Researcher: The starting design is a nanobody against a DUF86 domain-containing protein from Eubacteriales. Both chains are numbered sequentially, without an antibody numbering scheme.

Target: MPRIEDSERDINIISHILDYCRDIETTHAEFSRSKEKFFLTRTYQNAVGMCVLQIGELVKHLSPAFTKAHPSIDWRSAARARDIYAHHYGRMDFEIAWETATTVIDELTAFCEEYLS

Starting nanobody: EVQLVESGGGLVQPGGSLRLSCAASGFIFYRYPMSWVRQAPGKGLEWVSYISAGGGTINYADSVKGRFTISRDNSKNTLYLQMNSLRAEDTASYYCARVSYVTGKPSVWGQGTLVTVSS

Structure prediction before any mutation:
């Protein structure tokens, strides 16, 4: 039987995703949202990466009904974002990591704020 | 206050071209997908085109594909609609709209700009 309380669980997950999105915004502000600083500064990369990993894990726990109802967000890309940051050893694709940290997170933040308002 | 202000409408002959602009203020423009929607006189609203926040995903109604081009300049907080090969049936008020991530539908609207296609 499908779980009756999936919408309540999904709301809680979205709230936690937003918290991490806001932490990323704070980190961007500390580094002036500079792509160049992101490429050069391991502390910037690690602070964003911690949040992205948590967001990706949370997205994986959203119900299929929820993600199907909200196709404006590419939930698969959001969930895969953790894989990008999990490859921190010397071969990190900084362009993709930056795109994730900016474009994907900006869209998620706007969605989460709207959904919970 | 969220504001969307359209401009660039007018009278044009069939086969002609117009470029519509939409100036956005009061919200973080680059975070939101945008759409153009139109309303012909005496008719309901018709979705025309969609562009994602970053501009990477673009969609058109079948009735305008190949003739209309949506674009945005996030540094200028401006949405555009280039309309080519205009036809009489394109006559409508054109509205710039911010798309809700939650509903996937337009949720905040401008005042509209009138496009009249007539000989």
């Amino acid at each position: 039987m499908p779980r009756i309380e999936d919408s309540e669980r999904d709301i809680n997950i979205i709230s936690h995703i937003l918290d991490y999105c806001r932490d990323i915004e704070t980190t961007h502000a500390e580094f002036s949202r500079s792509k160049e600083k992101f490429f050069l500064t391991r502390t910037y990369q690690n602070a964003v990466g911690m949040c992205v990993l948590q967001i990706g894990e949370l997205v994986k726990h959203l119900s299929p009904a929820f993600t199907k109802a909200h196709p404006s967000i590419d939930w698969r890309s959001a969930a895969r974002a953790r894989d990008i940051y999990a490859h921190h050893y010397g071969r990190m694709d900084f362009e993709i990591a930056w795109e994730t940290a900016t474009t994907v997170i900006d869209e998620l933040t706007a969605f989460c704020e709207e959904y919970l308002s | 206050e969220v504001q969307l202000v359209e401009s660039g409408g007018g009278l044009v002959q069939p086969g002609g071209s117009l470029r519509l602009s939409c100036a956005a203020s009061g919200f973080i423009f680059y975070r939101y997908p945008m759409s153009w929607v139109r309303q012909a006189p005496g008719k309901g609203l018709e979705w025309v085109s969609y562009i994602s926040a970053g501009g990477g995903t673009i969609n058109y109604a079948d009735s305008v594909k190949g003739r209309f081009t949506i674009s945005r300049d996030n540094s200028k907080n401006t949405l555009y609609l280039q309309m080519n090969s205009l036809r009489a049936e394109d006559t409508a008020s054109y509205y710039c709209a911010r798309v809700s991530y939650v509903t996937g539908k337009p949720s905040v609207w401008g005042q509209g700009t009138l496009v009249t296609v007539s000989s």

How does it sit?

Modeller: All structures and binding effects here are computed, not measured. The nanobody lies against a largely helical, acidic surface. In CDR1, Y30 and R31 rest against target D106, R31 forms salt bridges with target E25 and D106, and Y32 meets target A110. In CDR3, S100 and the backbone of Y101 hydrogen-bond to target E114. Y101 also covers target I73, E107, A110 and F111, while V102 nestles against target F111, E114 and Y115.

Researcher: Taking the best design so far as the parent each time, what do Y30F and Y101L do?

Modeller: Predicted binding is greatly reduced, and the variant has no reliable placement. F30 drops a hydroxyl near target D106, while L101 replaces the broad ring over target A110 and F111 with a shorter, branched chain. Either could be responsible.

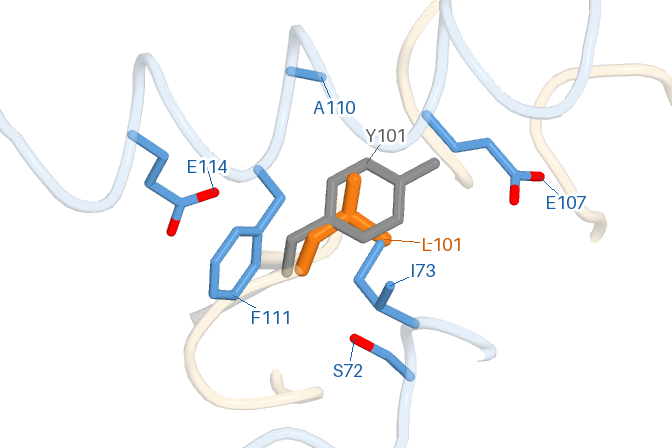
Y101L beside target I73, E107, A110 and F111, with the old side chain gray, the new one orange and target residues blue. Dashes in these pictures mark polar contacts in a single prediction; the text counts only contacts that most of the models share.

Researcher: What about S100N with G104S, both in CDR3?

Modeller: The modelled interface deteriorates sharply, leaving the pose uncertain. Asparagine may be too long to reproduce serine's hydrogen bond to target E114. Replacing G104, which just grazes target S72, could also restrict the loop's backbone.

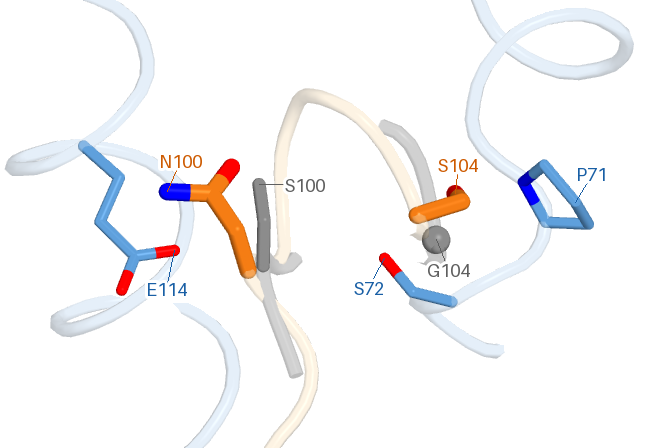
S100N and G104S with target P71, S72 and E114.

Researcher: And S100N with Y101D?

Modeller: This is a poorer predicted binder, with no dependable pose. Besides changing a hydrogen-bond partner of target E114, it puts a negative charge near target E107 and E114. Repulsion is plausible, but the two effects can't be separated.

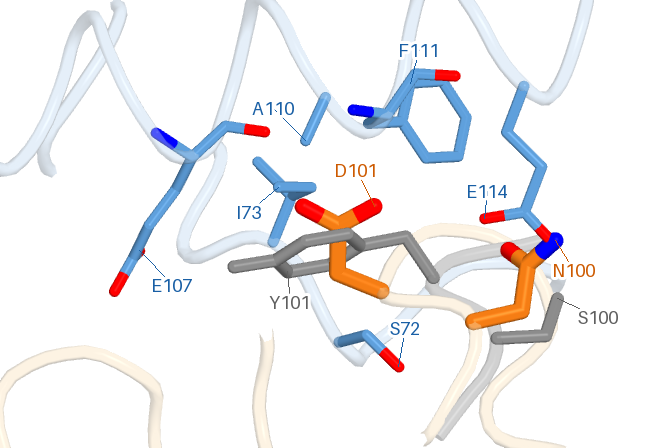
Y101D and S100N laid onto the parent's pose, near target E107, F111 and E114.

Researcher: How does Y101M fare alone?

Modeller: Predicted binding is essentially unchanged, so the parent stays. Flexible methionine covers the same target residues as tyrosine and adds S72, but the backbone hydrogen bond to target E114 disappears. Binder Y30 gains target R33, and binder R31 gains target T109 and A110 while losing its D106 salt bridge. These changes seem to cancel.

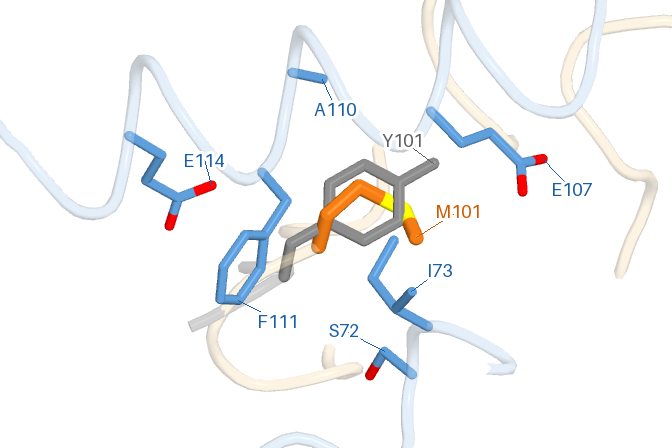
Y101M among target S72, I73, E107, A110 and F111.

Researcher: What if R31Y accompanies Y101M?

Modeller: The pair is predicted to destabilize the complex severely, and no clear pose emerges. Since Y101M alone is neutral, this points to R31Y. Tyrosine cannot make arginine's salt bridges to target E25 and D106, so the positive charge probably matters.

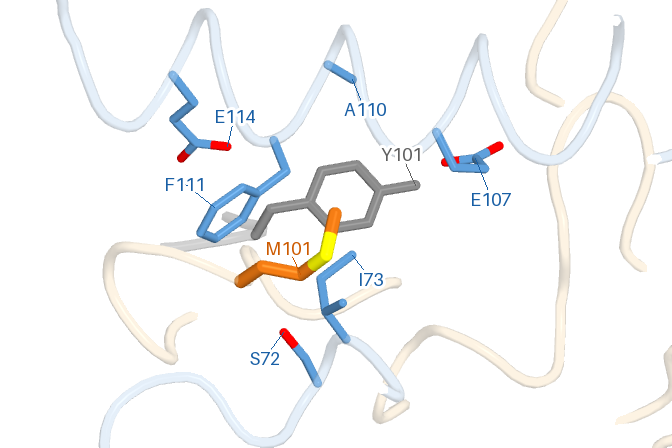
The Y101M mutation of this pair, with target I73, A110 and F111.

Researcher: How about Y101F?

Modeller: It is predicted to diminish binding, and its placement is uncertain. Phenylalanine keeps the ring that lies against target I73 and F111, losing only the hydroxyl. Methionine lacks that group too and is tolerated, so the contacts don't explain this result.

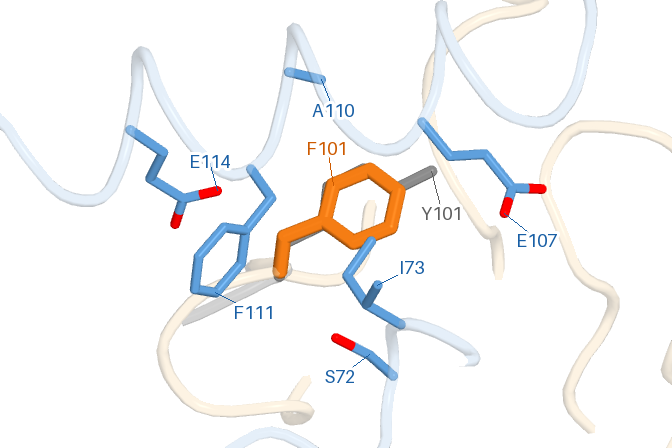
Y101F near target I73, E107, A110 and F111.

Researcher: What happens with Y101N and V102N?

Modeller: Predicted binding falls steeply, with no convincing pose. Both parent residues cover the nonpolar patch around target F111. Polar amides are costly to bury without hydrogen-bond partners, so they probably suit it poorly.

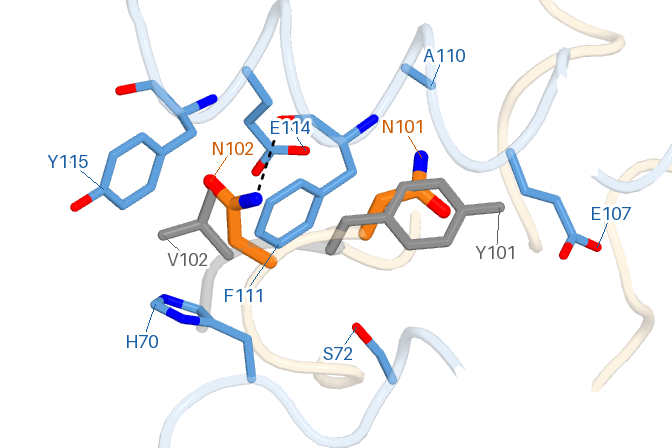
Y101N and V102N with target A110, F111, E114 and Y115.

Researcher: And Y32K with V102I?

Modeller: That makes a much poorer predicted binder, without a settled placement. Lysine replaces the ring against target A110 with a charged chain, and isoleucine adds bulk against target F111 and Y115. Lost packing or crowding could each account for it.

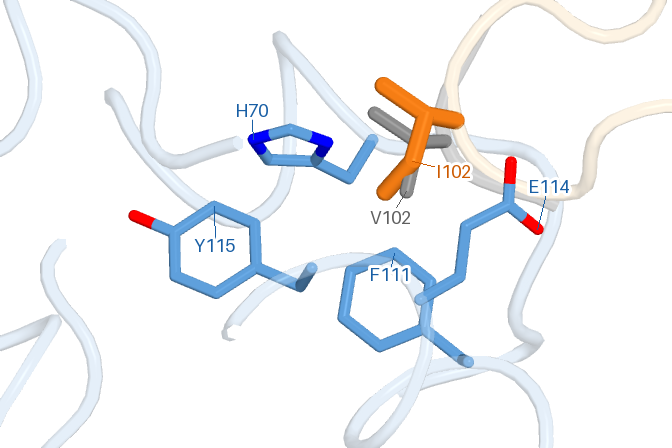
V102I beside target H70, F111, E114 and Y115.

Researcher: What does S100L do by itself?

Modeller: The modelled interface deteriorates, and the pose becomes doubtful. Leucine is larger than serine and has no hydroxyl to offer target E114, which suggests this position suits a small hydrogen-bond donor.

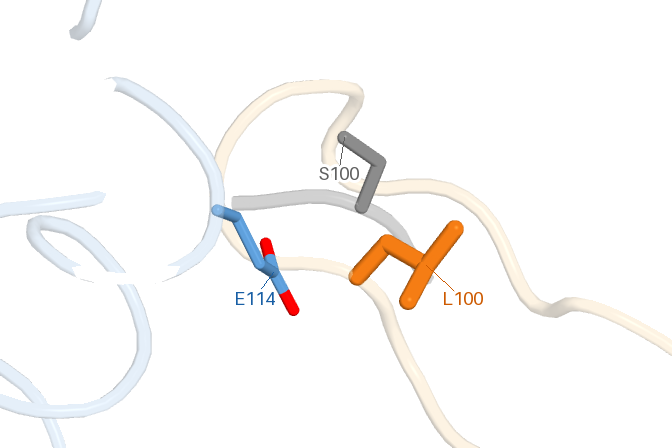
S100L next to target E114.

Researcher: How about R31F in CDR1 with G54T in CDR2?

Modeller: Together they are predicted to diminish binding greatly, and the nanobody can't be placed reliably. Phenylalanine, like tyrosine, forfeits the salt bridges to target E25 and D106. Threonine may also crowd a spot where glycine only skims target E107.

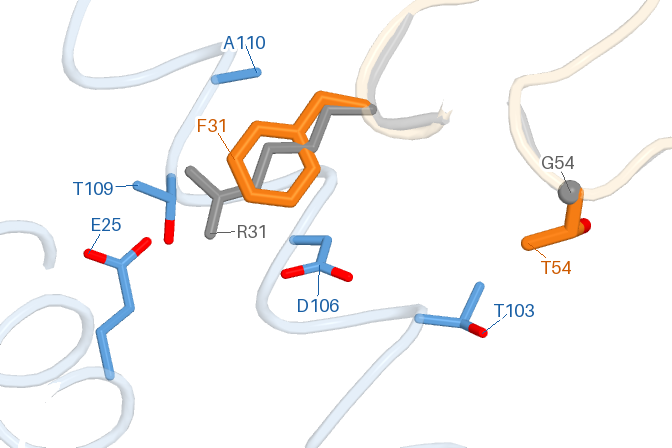
R31F and G54T laid onto the parent's pose, near target E25, T103 and D106.

Researcher: What about Y101M with T103S in the binder's CDR3?

Modeller: Predicted binding is improved, and this becomes the parent. M101 covers tyrosine's patch plus target S72, this time keeping the backbone hydrogen bond to target E114. S103 brushes target S72, whereas threonine had no steady contact. Binder Y30 gains target R33, and binder R31 reaches target T109 and trades its D106 salt bridge for one with E113. Since Y101M alone is neutral, T103S appears to tip the balance, perhaps by letting the loop settle differently.

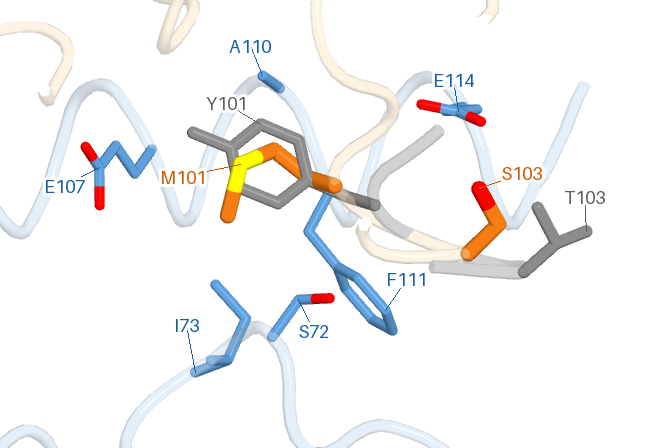
Y101M and T103S with target S72, I73, F111 and E114.

Researcher: On that parent, what do V99I and P106F do in CDR3?

Modeller: The modelled interface improves, and both are carried forward. I99 lightly touches target S72, where valine had no lasting contact. Neither proline nor phenylalanine at binder position 106 steadily meets the target, and binder G104 loses a backbone hydrogen bond to target S72. The contacts don't explain the gain; a change in loop shape might, but neither mutation can be credited alone.

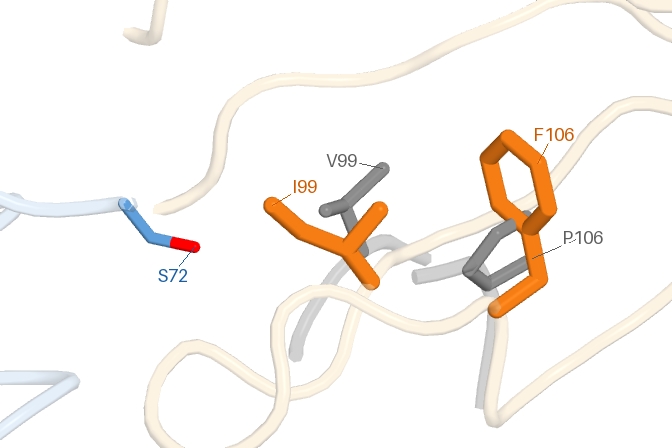
V99I and P106F with target S72.

Researcher: How does A53D in CDR2 fare?

Modeller: It is predicted to destabilize the complex strongly, leaving no trustworthy pose. A53 sits against target E107 and hydrogen-bonds to it through the backbone. Aspartate brings extra bulk and a like charge to that close contact, which probably pushes the loop away.

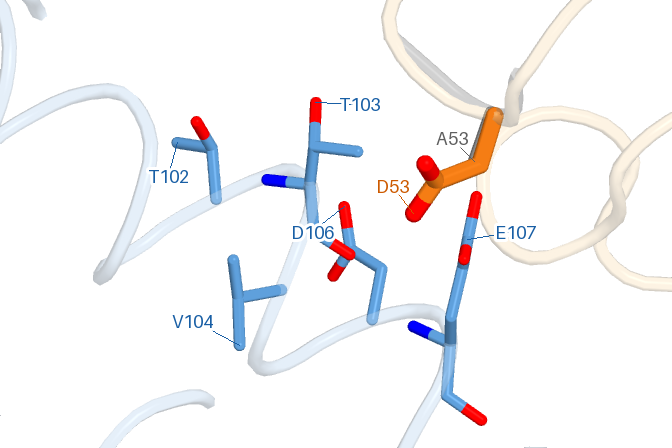
A53D laid onto the parent's pose, near target T103, D106 and E107.

Researcher: And K105E in CDR3?

Modeller: This is a better predicted binder and becomes the parent. Neither lysine nor glutamate here has a steady target contact. Elsewhere, binder Y32 gains a hydrogen bond to target E114, and M101 gains packing against E114 and a backbone hydrogen bond to target S72. The effect looks indirect, perhaps through how CDR3 is held, since attraction to this acidic surface would favor lysine.

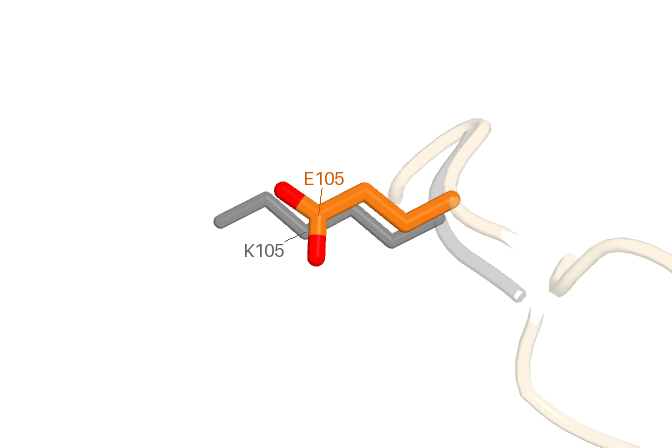
K105E, with no target residue close enough to be drawn.

Researcher: What about S100N with M101N?

Modeller: Predicted binding is heavily reduced, and the placement is unclear. N100 alters a hydrogen-bond partner of target E114, while N101 offers a short polar group where methionine spans target E107, A110, F111 and E114. Either change could disrupt the loop's fit.

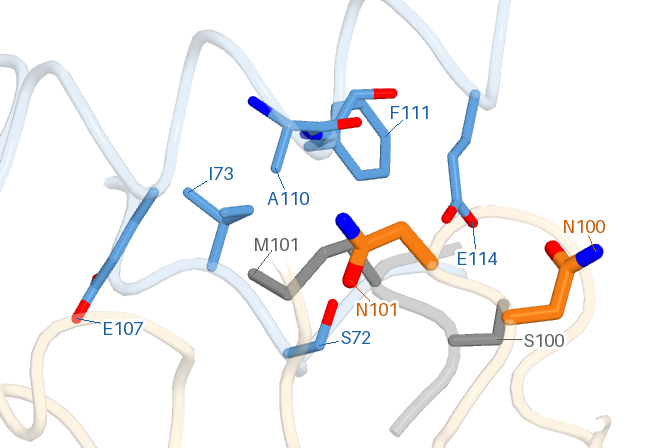
M101N and S100N near target S72, A110, F111 and E114.

Researcher: How do G54E and V102I do?

Modeller: The modelled interface deteriorates badly, with no well-defined pose. In the parent, G54's backbone hydrogen-bonds to target T103, and V102's to target H70 and E114. Glutamate adds size and negative charge near an acidic helix, and isoleucine may overfill the space by target F111 and Y115. Their separate contributions are unknown.

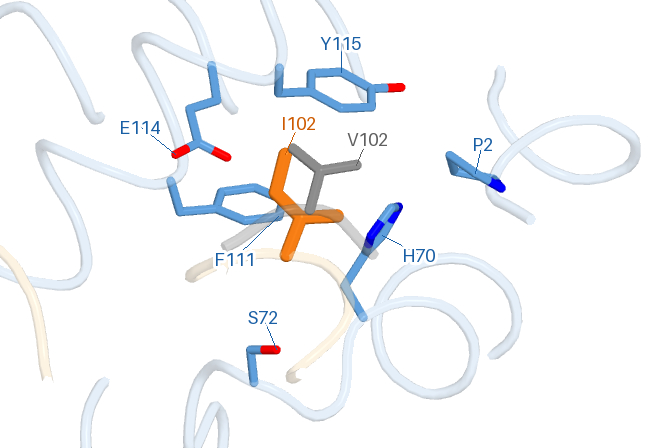
V102I laid onto the parent's pose, beside target H70, F111, E114 and Y115.

Researcher: And Y50K with G54S in CDR2?

Modeller: They give a far poorer predicted binder, whose pose is unresolved. Y50 only grazes target E107, though its ring may support the neighboring loops. Even serine could disturb G54's backbone bond to target T103, but position 54 is never changed alone, so that remains an inference.

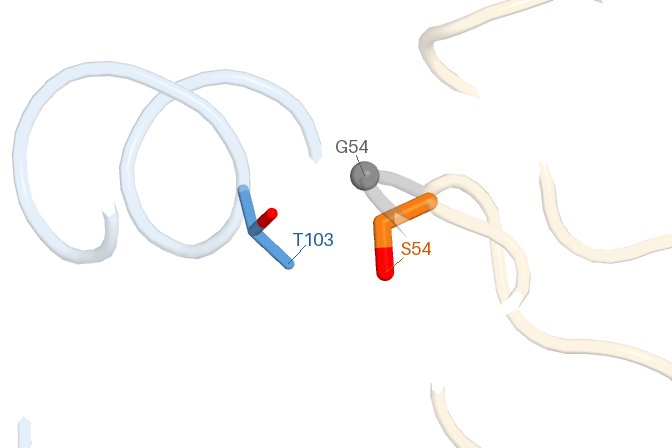
G54S beside target T103.

Researcher: Which design comes out best overall?

Modeller: The one carrying V99I, Y101M, T103S, K105E and P106F. It is a far better predicted binder than the start, with a confidently modelled interface.

Final nanobody: EVQLVESGGGLVQPGGSLRLSCAASGFIFYRYPMSWVRQAPGKGLEWVSYISAGGGTINYADSVKGRFTISRDNSKNTLYLQMNSLRAEDTASYYCARISMVSGEFSVWGQGTLVTVSS

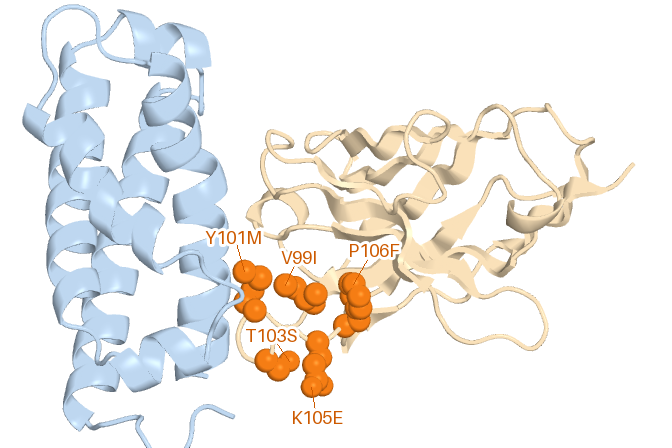
The whole final complex, with the target pale blue, the binder pale orange and side chains that differ from the start as orange spheres.

Researcher: What does this target want from a binder?

Modeller: The predictions favor nonpolar cover around target F111, surrounded by polar bonds to the acidic residues. Flexible M101 and compact V102 supply the cover, and their backbones bond to target S72 and H70 respectively, and to E114. Target E114 also takes hydrogen bonds from binder Y32 and the small S100, and a salt bridge from binder R98. In CDR1, positively charged R31 pairs with target E113, while Y30 rests against target R33 and D106, and P33 against target E107. In CDR2, small A53 and G54 bring the backbone close to target E107 and T103.

The predictions disfavor aspartate at binder position 53, leucine at 100, phenylalanine at 101 and an aromatic in place of R31. Short polar residues at 101 and replacements for G54 or V102 also look unfavorable, though only in combinations. The predicted gains come with changes to CDR3 residues that hardly meet the target, so it is worth keeping the contact chemistry while varying the loop around it.